The starting design is a 112-residue nanobody directed at a cupin domain-containing protein from Hydrogenothermaceae. Every structure and outcome here is a computational prediction, judged at the binding interface, rather than a measurement.

Target: MALKIYPVSEKFSSEKPISEKLIATDNMVVVHFYLKKGQKIPLHASKSDVFVTVLRGKGKFFYGSEEQYELLEIEDSLYYYPEEPHGFEAEEDMIVQAVIAPNPQKKIEL

Starting nanobody: EVQLVESGGGLVQAGGSLRLSCVASGITLGDSPLAWYRQPPGNERDWVATITVDGTYYADSVKGRFTVSRDNAKNTLYLQMNSLEPEDTATYYCWDFEEIIWGQGTLVTVSS

Structure prediction before any mutation:
């Protein structure tokens, strides 16, 4: 049965970025990140494909290192290849939707 | 209260080894993506390594020398650092991507 995802209002925190998982299955994660100006999701890597879209604001989207980035603003998207180091920093209050496949947090059954 | 606490830093001669630990309290690390970063004196915090359920990933400067691992029974993230060089001198931090938090850091000093 299909699941309707309602748009979320602002969920910013002055203390740290906020992440909100909208969908999390074995095959994919869809998450919203809420970053106040200057907040950052630090550089990291995984085997997942990562597709990001700016829903509000603008920021630096790092690839490979923090010295390499694309500036994205509302409606811009960026694809990160598997194993590519990536992260992003808000240049103004920013909402980012990320689609991550496969889910990098799939539990190991013991 | 959710905390990450790093330990295992210290003074070591070049060519030596250290193992860092990052113990979580107030949360269970589980399968969360976790990472190590380092901040050399007077510099910005640089990525070192990431561990996910899919594998481990390393910055080019540490590949082959450093190994990240986790022990979920002990709620602990590790960084094994071998063949240390003076350039590895930094405060080392752990990071939990689910909780969006940093640890407080542990200082590693590598003397020539």
């Amino acid at each position: 049965m299909a699941l309707k995802i309602y748009p979320v209002s602002e969920k910013f925190s002055s203390e740290k970025p906020i992440s909100e998982k909208l969908i999390a299955t074995d095959n994919m994660v869809v998450v919203h990140f809420y970053l106040k100006k200057g907040q950052k999701i630090p550089l990291h890597a995984s085997k997942s494909d990562v597709f990001v879209t700016v829903l509000r604001g603008k920021g630096k989207f790092f690839y490979g290192s923090e010295e390499q980035y694309e500036l994205l603003e509302i409606e811009d998207s960026l694809y990160y290849y598997p194993e590519e180091p990536h992260g992003f920093e808000a240049e103004e209050d920013m909402i980012v939707q990320a689609v991550i496949a496969p889910n990098p947090q799939k539990k190991i059954e013991l | 209260e959710v905390q990450l606490v790093e330990s295992g830093g210290g003074l070591v001669q070049a060519g030596g080894s250290l193992r860092l630990s990052c113990v979580a309290s107030g949360i269970t690390l589980g399968d969360s993506p976790l990472a190590w970063y380092r901040q050399p004196p007077g510099n910005e915090r640089d990525w070192v390594a990431t561990i996910t359920v899919d594998g481990t990933y390393y910055a080019d400067s540490v590949k082959g020398r450093f190994t990240v691992s986790r022990d979920n029974a002990k709620n602990t993230l590790y960084l094994q650092m071998n063949s240390l060089e003076p350039e590895d001198t930094a405060t080392y931090y752990c990071w939990d991507f689910e909780e969006i938090i940093w640890g407080q850091g542990t200082l590693v000093t590598v003397s020539s």

Residues are numbered sequentially along each chain, without an antibody numbering scheme. The nanobody lies along a target loop running from P42 to K47, which it meets with framework Y37, W47 and W102 and with CDR2 and CDR3. CDR1 and CDR2 also reach the target's Q105, while CDR3 extends to its K16, P17 and K21. Each design is compared with the template, the best design so far.

## Design 1: position 55

G55→D in CDR2 ranks lower. The glycine makes no lasting contact, and the variant cannot be placed reliably on the target, so contacts do not explain the drop. The starting design remains the template.

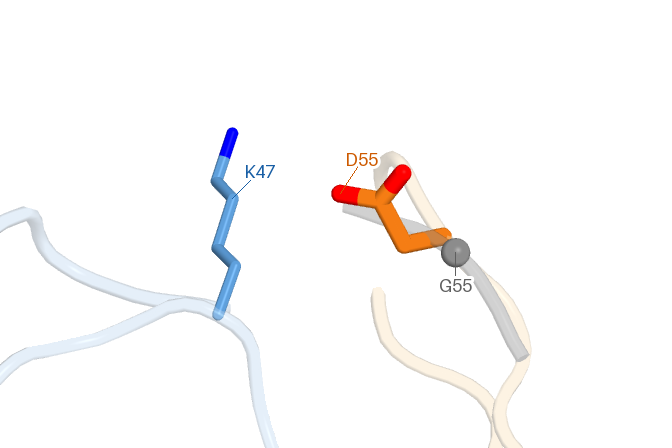
G55→D near target K47, with the old side chain gray, the new one orange and target residues blue. Here and below, any dashes link polar atoms that lie close in one sampled model; the text counts only contacts that most of the models share.

## Design 2: position 53

V53→I in CDR2 leaves the ranking essentially unchanged. Valine rests against the target's Q105 and K106, and the longer isoleucine also reaches K107. Extra contact with a flexible lysine apparently adds little, and valine stays.

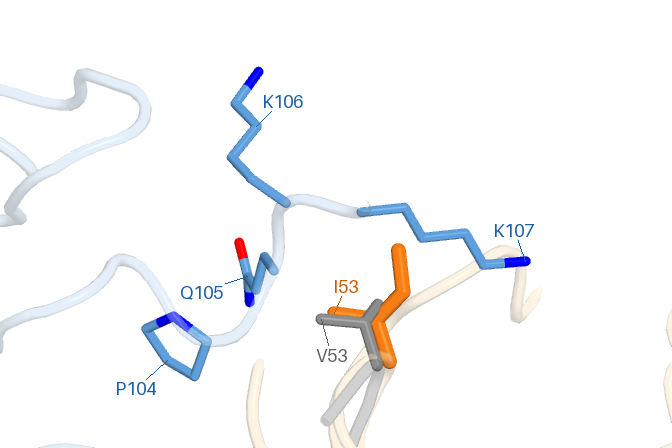
V53→I beside target P104, Q105, K106 and K107.

## Design 3: position 95

W95→P, at the base of CDR3, gives a far poorer predicted binder. Tryptophan offers a broad, flat surface to the target's P42, and without it no dependable pose emerges. Proline removes that surface and may also distort the backbone.

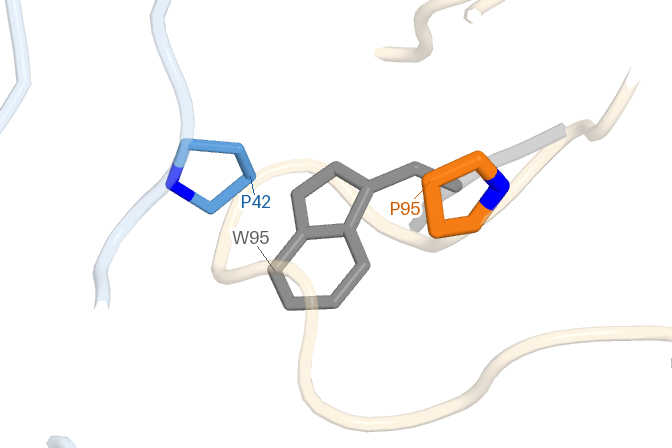
W95→P overlaid on the template's pose, with target P42.

## Design 4: positions 52, 53, 57 and 97

T52→Q + V53→W + Y57→H + F97→Y comes out far behind in the prediction. In the template, T52, Y57 and F97 line the target's H44–K47 stretch, and V53 meets Q105 and K106. The bulkier replacements may crowd the interface, but the variant's placement is uncertain and no single mutation can be blamed.

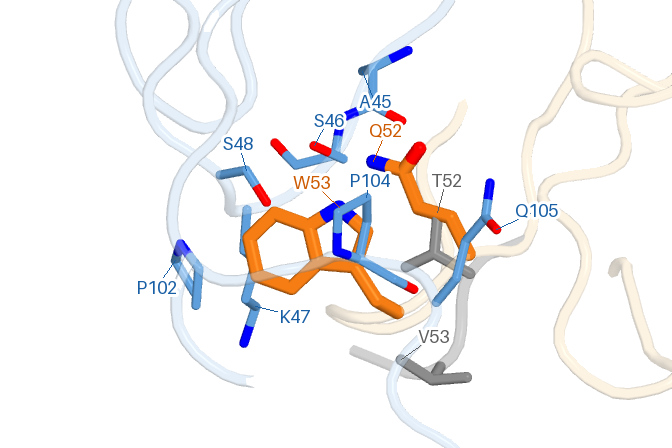
V53→W and T52→Q overlaid on the template's pose, near target A45–S48, P104 and Q105.

## Design 5: position 98

E98→K in CDR3 is expected to reduce affinity sharply. The glutamate forms a salt bridge with the target's K21 and a hydrogen bond with Q105. The variant has no trustworthy pose, plausibly because reversing the charge turns attraction to K21 into repulsion.

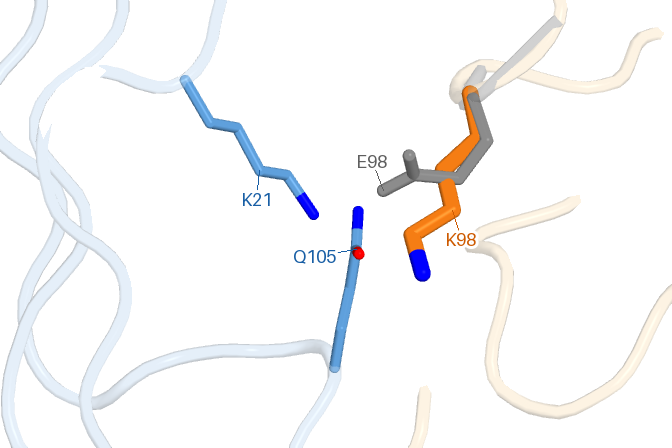
E98→K overlaid on the template's pose, with target K21 and Q105.

## Design 6: positions 33 and 57

P33→N + Y57→I ranks about level with the template. In CDR1, asparagine touches the target's P104 where proline touched Q105. Isoleucine keeps the tyrosine's contacts with target A45–K47 and E83 but loses its hydrogen bond to the K47 backbone.

Elsewhere, the binder's T50, D54 and E98 gain hydrogen bonds, while its W47 and E98 lose some packing. The gains and losses seem to cancel, and neither mutation is kept.

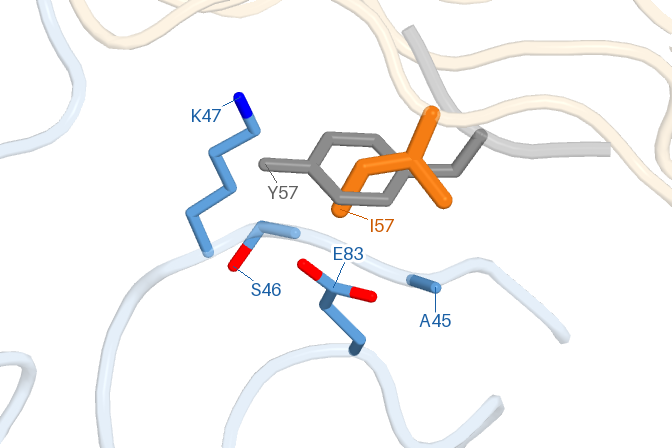
Y57→I against target A45, S46, K47 and E83.

## Design 7: position 97

With F97→W in CDR3, the design ranks lower. Phenylalanine lies against the target's H44. The larger indole may not fit that space, though the modelled complex is too uncertain to show this.

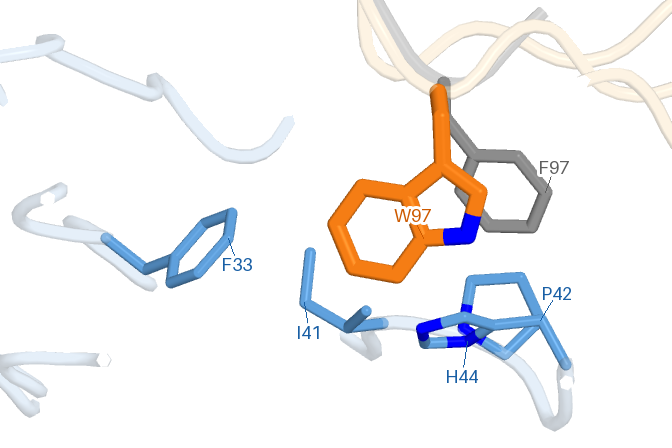
F97→W among target F33, I41, P42 and H44.

## Design 8: positions 95, 98, 100 and 101

W95→I + E98→Y + I100→V + I101→V is a poorer predicted binder. These CDR3 mutations remove the ring on target P42 and the charge paired with K21, and shorten the side chains near K16 and P17. No reliable pose results, and their effects cannot be separated.

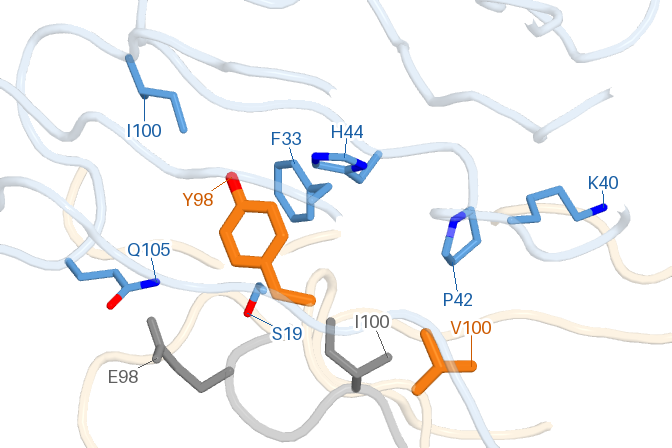
E98→Y and I100→V overlaid on the template's pose, near target S19, F33, P42, H44 and Q105.

## Design 9: positions 57 and 95

Y57→W + W95→E ranks far lower. One mutation enlarges the ring beside target A45–K47, and the other substitutes a charge for the ring covering P42. The binding mode is unresolved. Losing W95 is a plausible cause, as in design 3, but position 57 may contribute.

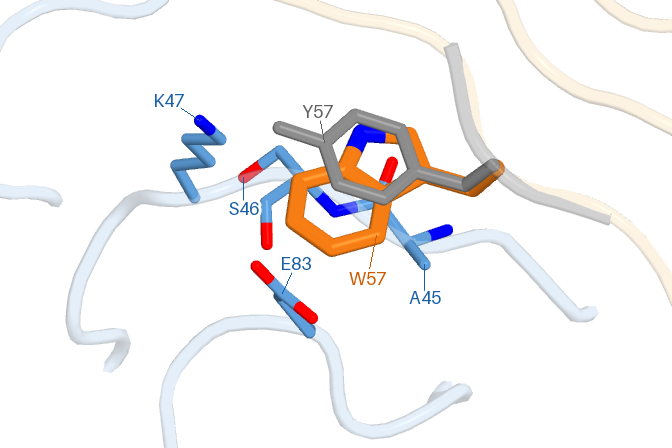
Y57→W overlaid on the template's pose, with target A45–K47 and E83.

## Design 10: positions 57 and 97

Y57→N + F97→W comes out behind in the prediction. Asparagine offers less surface to target A45–K47, and tryptophan again replaces the ring on H44, leaving the pose in doubt. Since F97→W ranks lower by itself, this says little about asparagine.

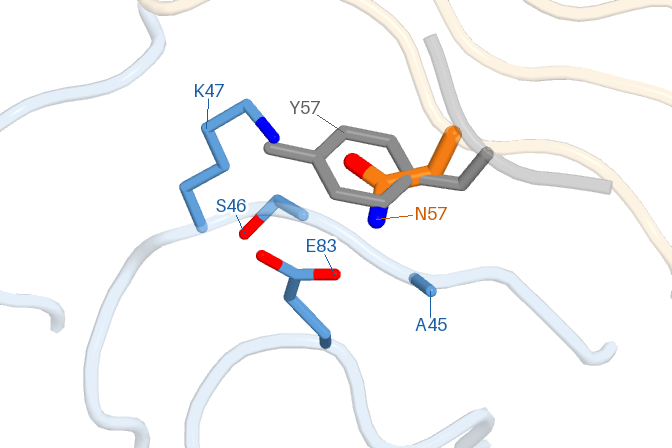
Y57→N beside target A45–K47 and E83.

## Design 11: positions 53 and 54

V53→P + D54→S is expected to reduce affinity greatly. The original pair touches target Q105, K106 and K47. Proline could reshape CDR2, and serine removes a negative charge among lysines, but without a settled pose both explanations are tentative. The starting design is still the template.

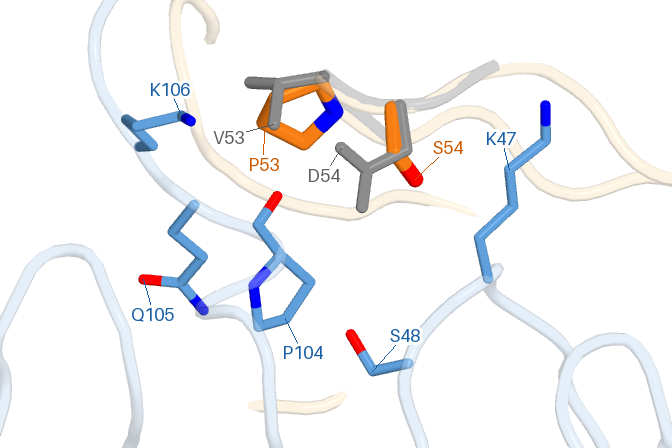
V53→P and D54→S overlaid on the template's pose, near target K47 and P104–K106.

## Design 12: positions 31, 33, 52 and 100

D31→E + P33→F + T52→S + I100→M comes out far ahead in the prediction. The binder's new F33 keeps the proline's contact with target Q105 and adds H44, S46 and P104, spanning two loops. S52 touches target P104 instead of S46, and the binder's V53 gains a backbone hydrogen bond to P104. E31, like the aspartate before it, only grazes Q105.

In CDR3, the flexible M100 gives up target K16, keeps P17 and reaches the hydrophobic F33 and I41. Broader nonpolar contact at binder positions 33 and 100 probably helps, although neither is tested alone. All four mutations enter the template.

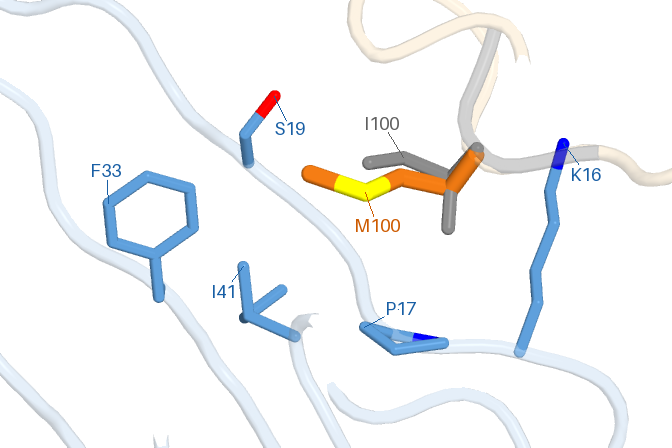
I100→M among target K16, P17, S19, F33 and I41.

## Design 13: position 50

T50→W in CDR2 ranks below the new template. Threonine only brushes target H44 and A45, whereas tryptophan presses against both and hydrogen-bonds to the A45 backbone. However, the binder's W47 loses those same two residues, and V53 loses its bond to P104. The new ring seems to displace existing contacts, and threonine stays.

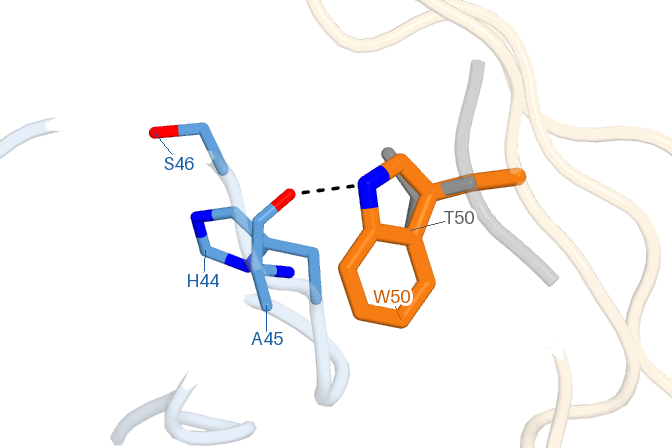
T50→W beside target H44, A45 and S46.

## Design 14: position 97

F97→T makes a much poorer predicted binder. The ring's contact with target H44 disappears, and threonine finds no stable partner. The binder's W47 also loses H44 and A45, and V53 its bond to P104. Together with design 7, this suggests a space sized for phenylalanine, which is retained.

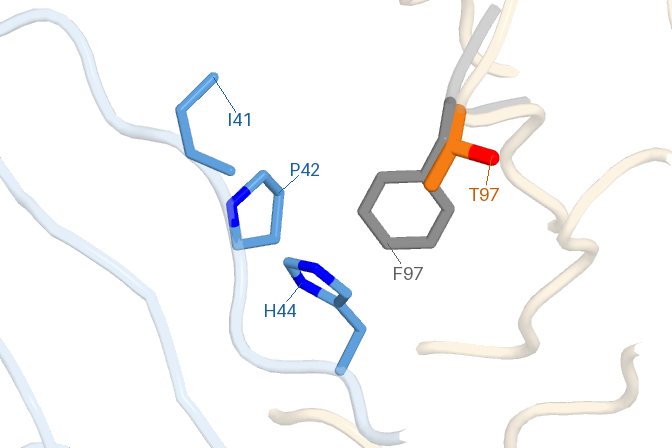
F97→T near target I41, P42 and H44.

## Design 15: positions 52 and 57

S52→V + Y57→F is expected to enhance affinity. Valine keeps the serine's contact with target P104 and adds Q105. Phenylalanine covers A45–K47 and E83 as tyrosine does, without the hydrogen bond to K47.

The backbone bond to target P104 passes from the binder's V53 to D54, and F97 now also touches P42. Snugger nonpolar packing may explain the gain, which belongs to the pair. Both mutations are carried forward.

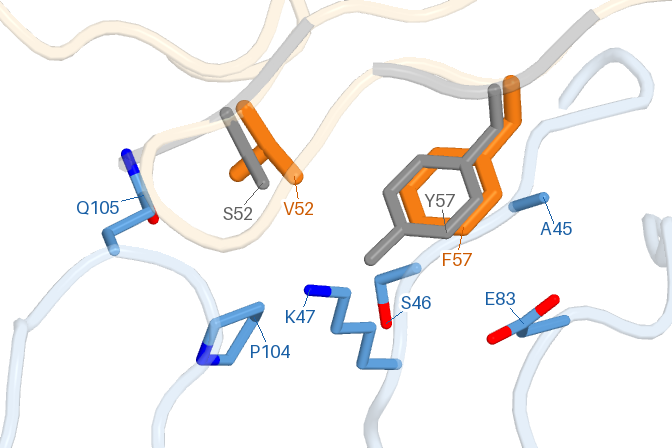
S52→V and Y57→F with target A45–K47, E83, P104 and Q105.

## Design 16: position 55

G55→D, on this template, ranks higher. Where glycine has no persistent contact, aspartate forms a salt bridge with the target's K47, while the neighbouring D54 gives up its contacts with that lysine. The same mutation ranks lower in design 1, so the intervening changes probably position CDR2 to use the charge. It is kept.

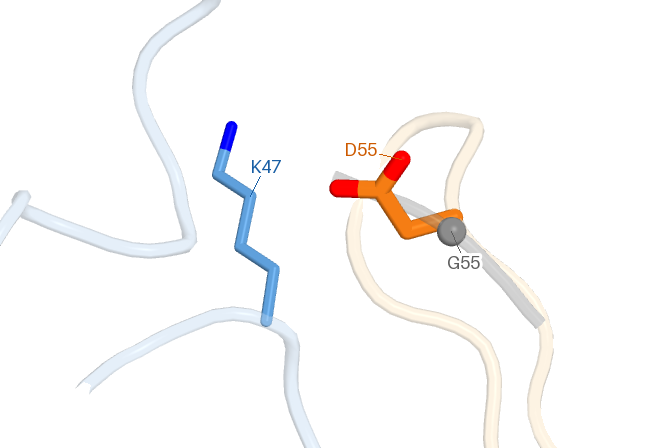
G55→D beside target K47.

## What the target wants

Design 16 is the best overall, ranking far above the start with a confidently modelled interface. It carries D31→E + P33→F + T52→V + G55→D + Y57→F + I100→M.

Final nanobody: EVQLVESGGGLVQAGGSLRLSCVASGITLGESFLAWYRQPPGNERDWVATIVVDDTFYADSVKGRFTVSRDNAKNTLYLQMNSLEPEDTATYYCWDFEEMIWGQGTLVTVSS

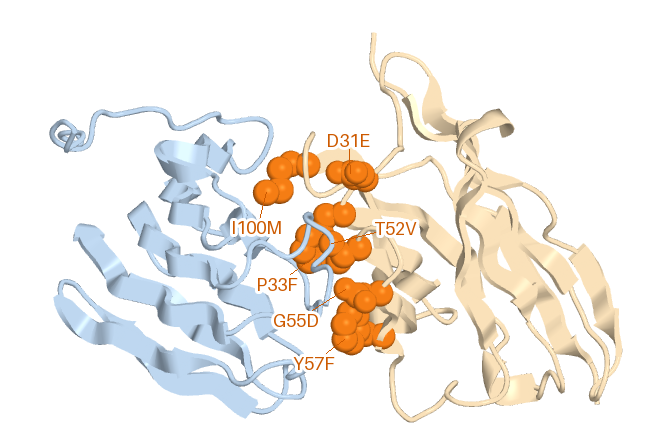
The final complex, with the target pale blue, the binder pale orange and side chains that differ from the start as orange spheres.

The predictions favor aromatic cover along the target's P42–K47 loop: binder W95 on P42, F97 on P42 and H44, F33 on H44 and S46, and F57 on A45–K47. Framework Y37, W47 and W102 support this surface, though none is varied. On either side, the favored design places valines at 52 and 53 against the target's P104–K107 loop, and M100 against its P17, F33 and I41. The gains at 33, 52, 57 and 100 all come from combined mutations.

Acidic residues pair with the surrounding target lysines: E98 with K21, D54 with K107 and, once the other mutations are in place, D55 with K47.

The predictions disfavor a positive charge at 98, loss of the tryptophan at 95, either tryptophan or threonine at 97, and a bulky ring at 50. Added contacts appear most useful when they preserve the packing around the target's H44 and A45.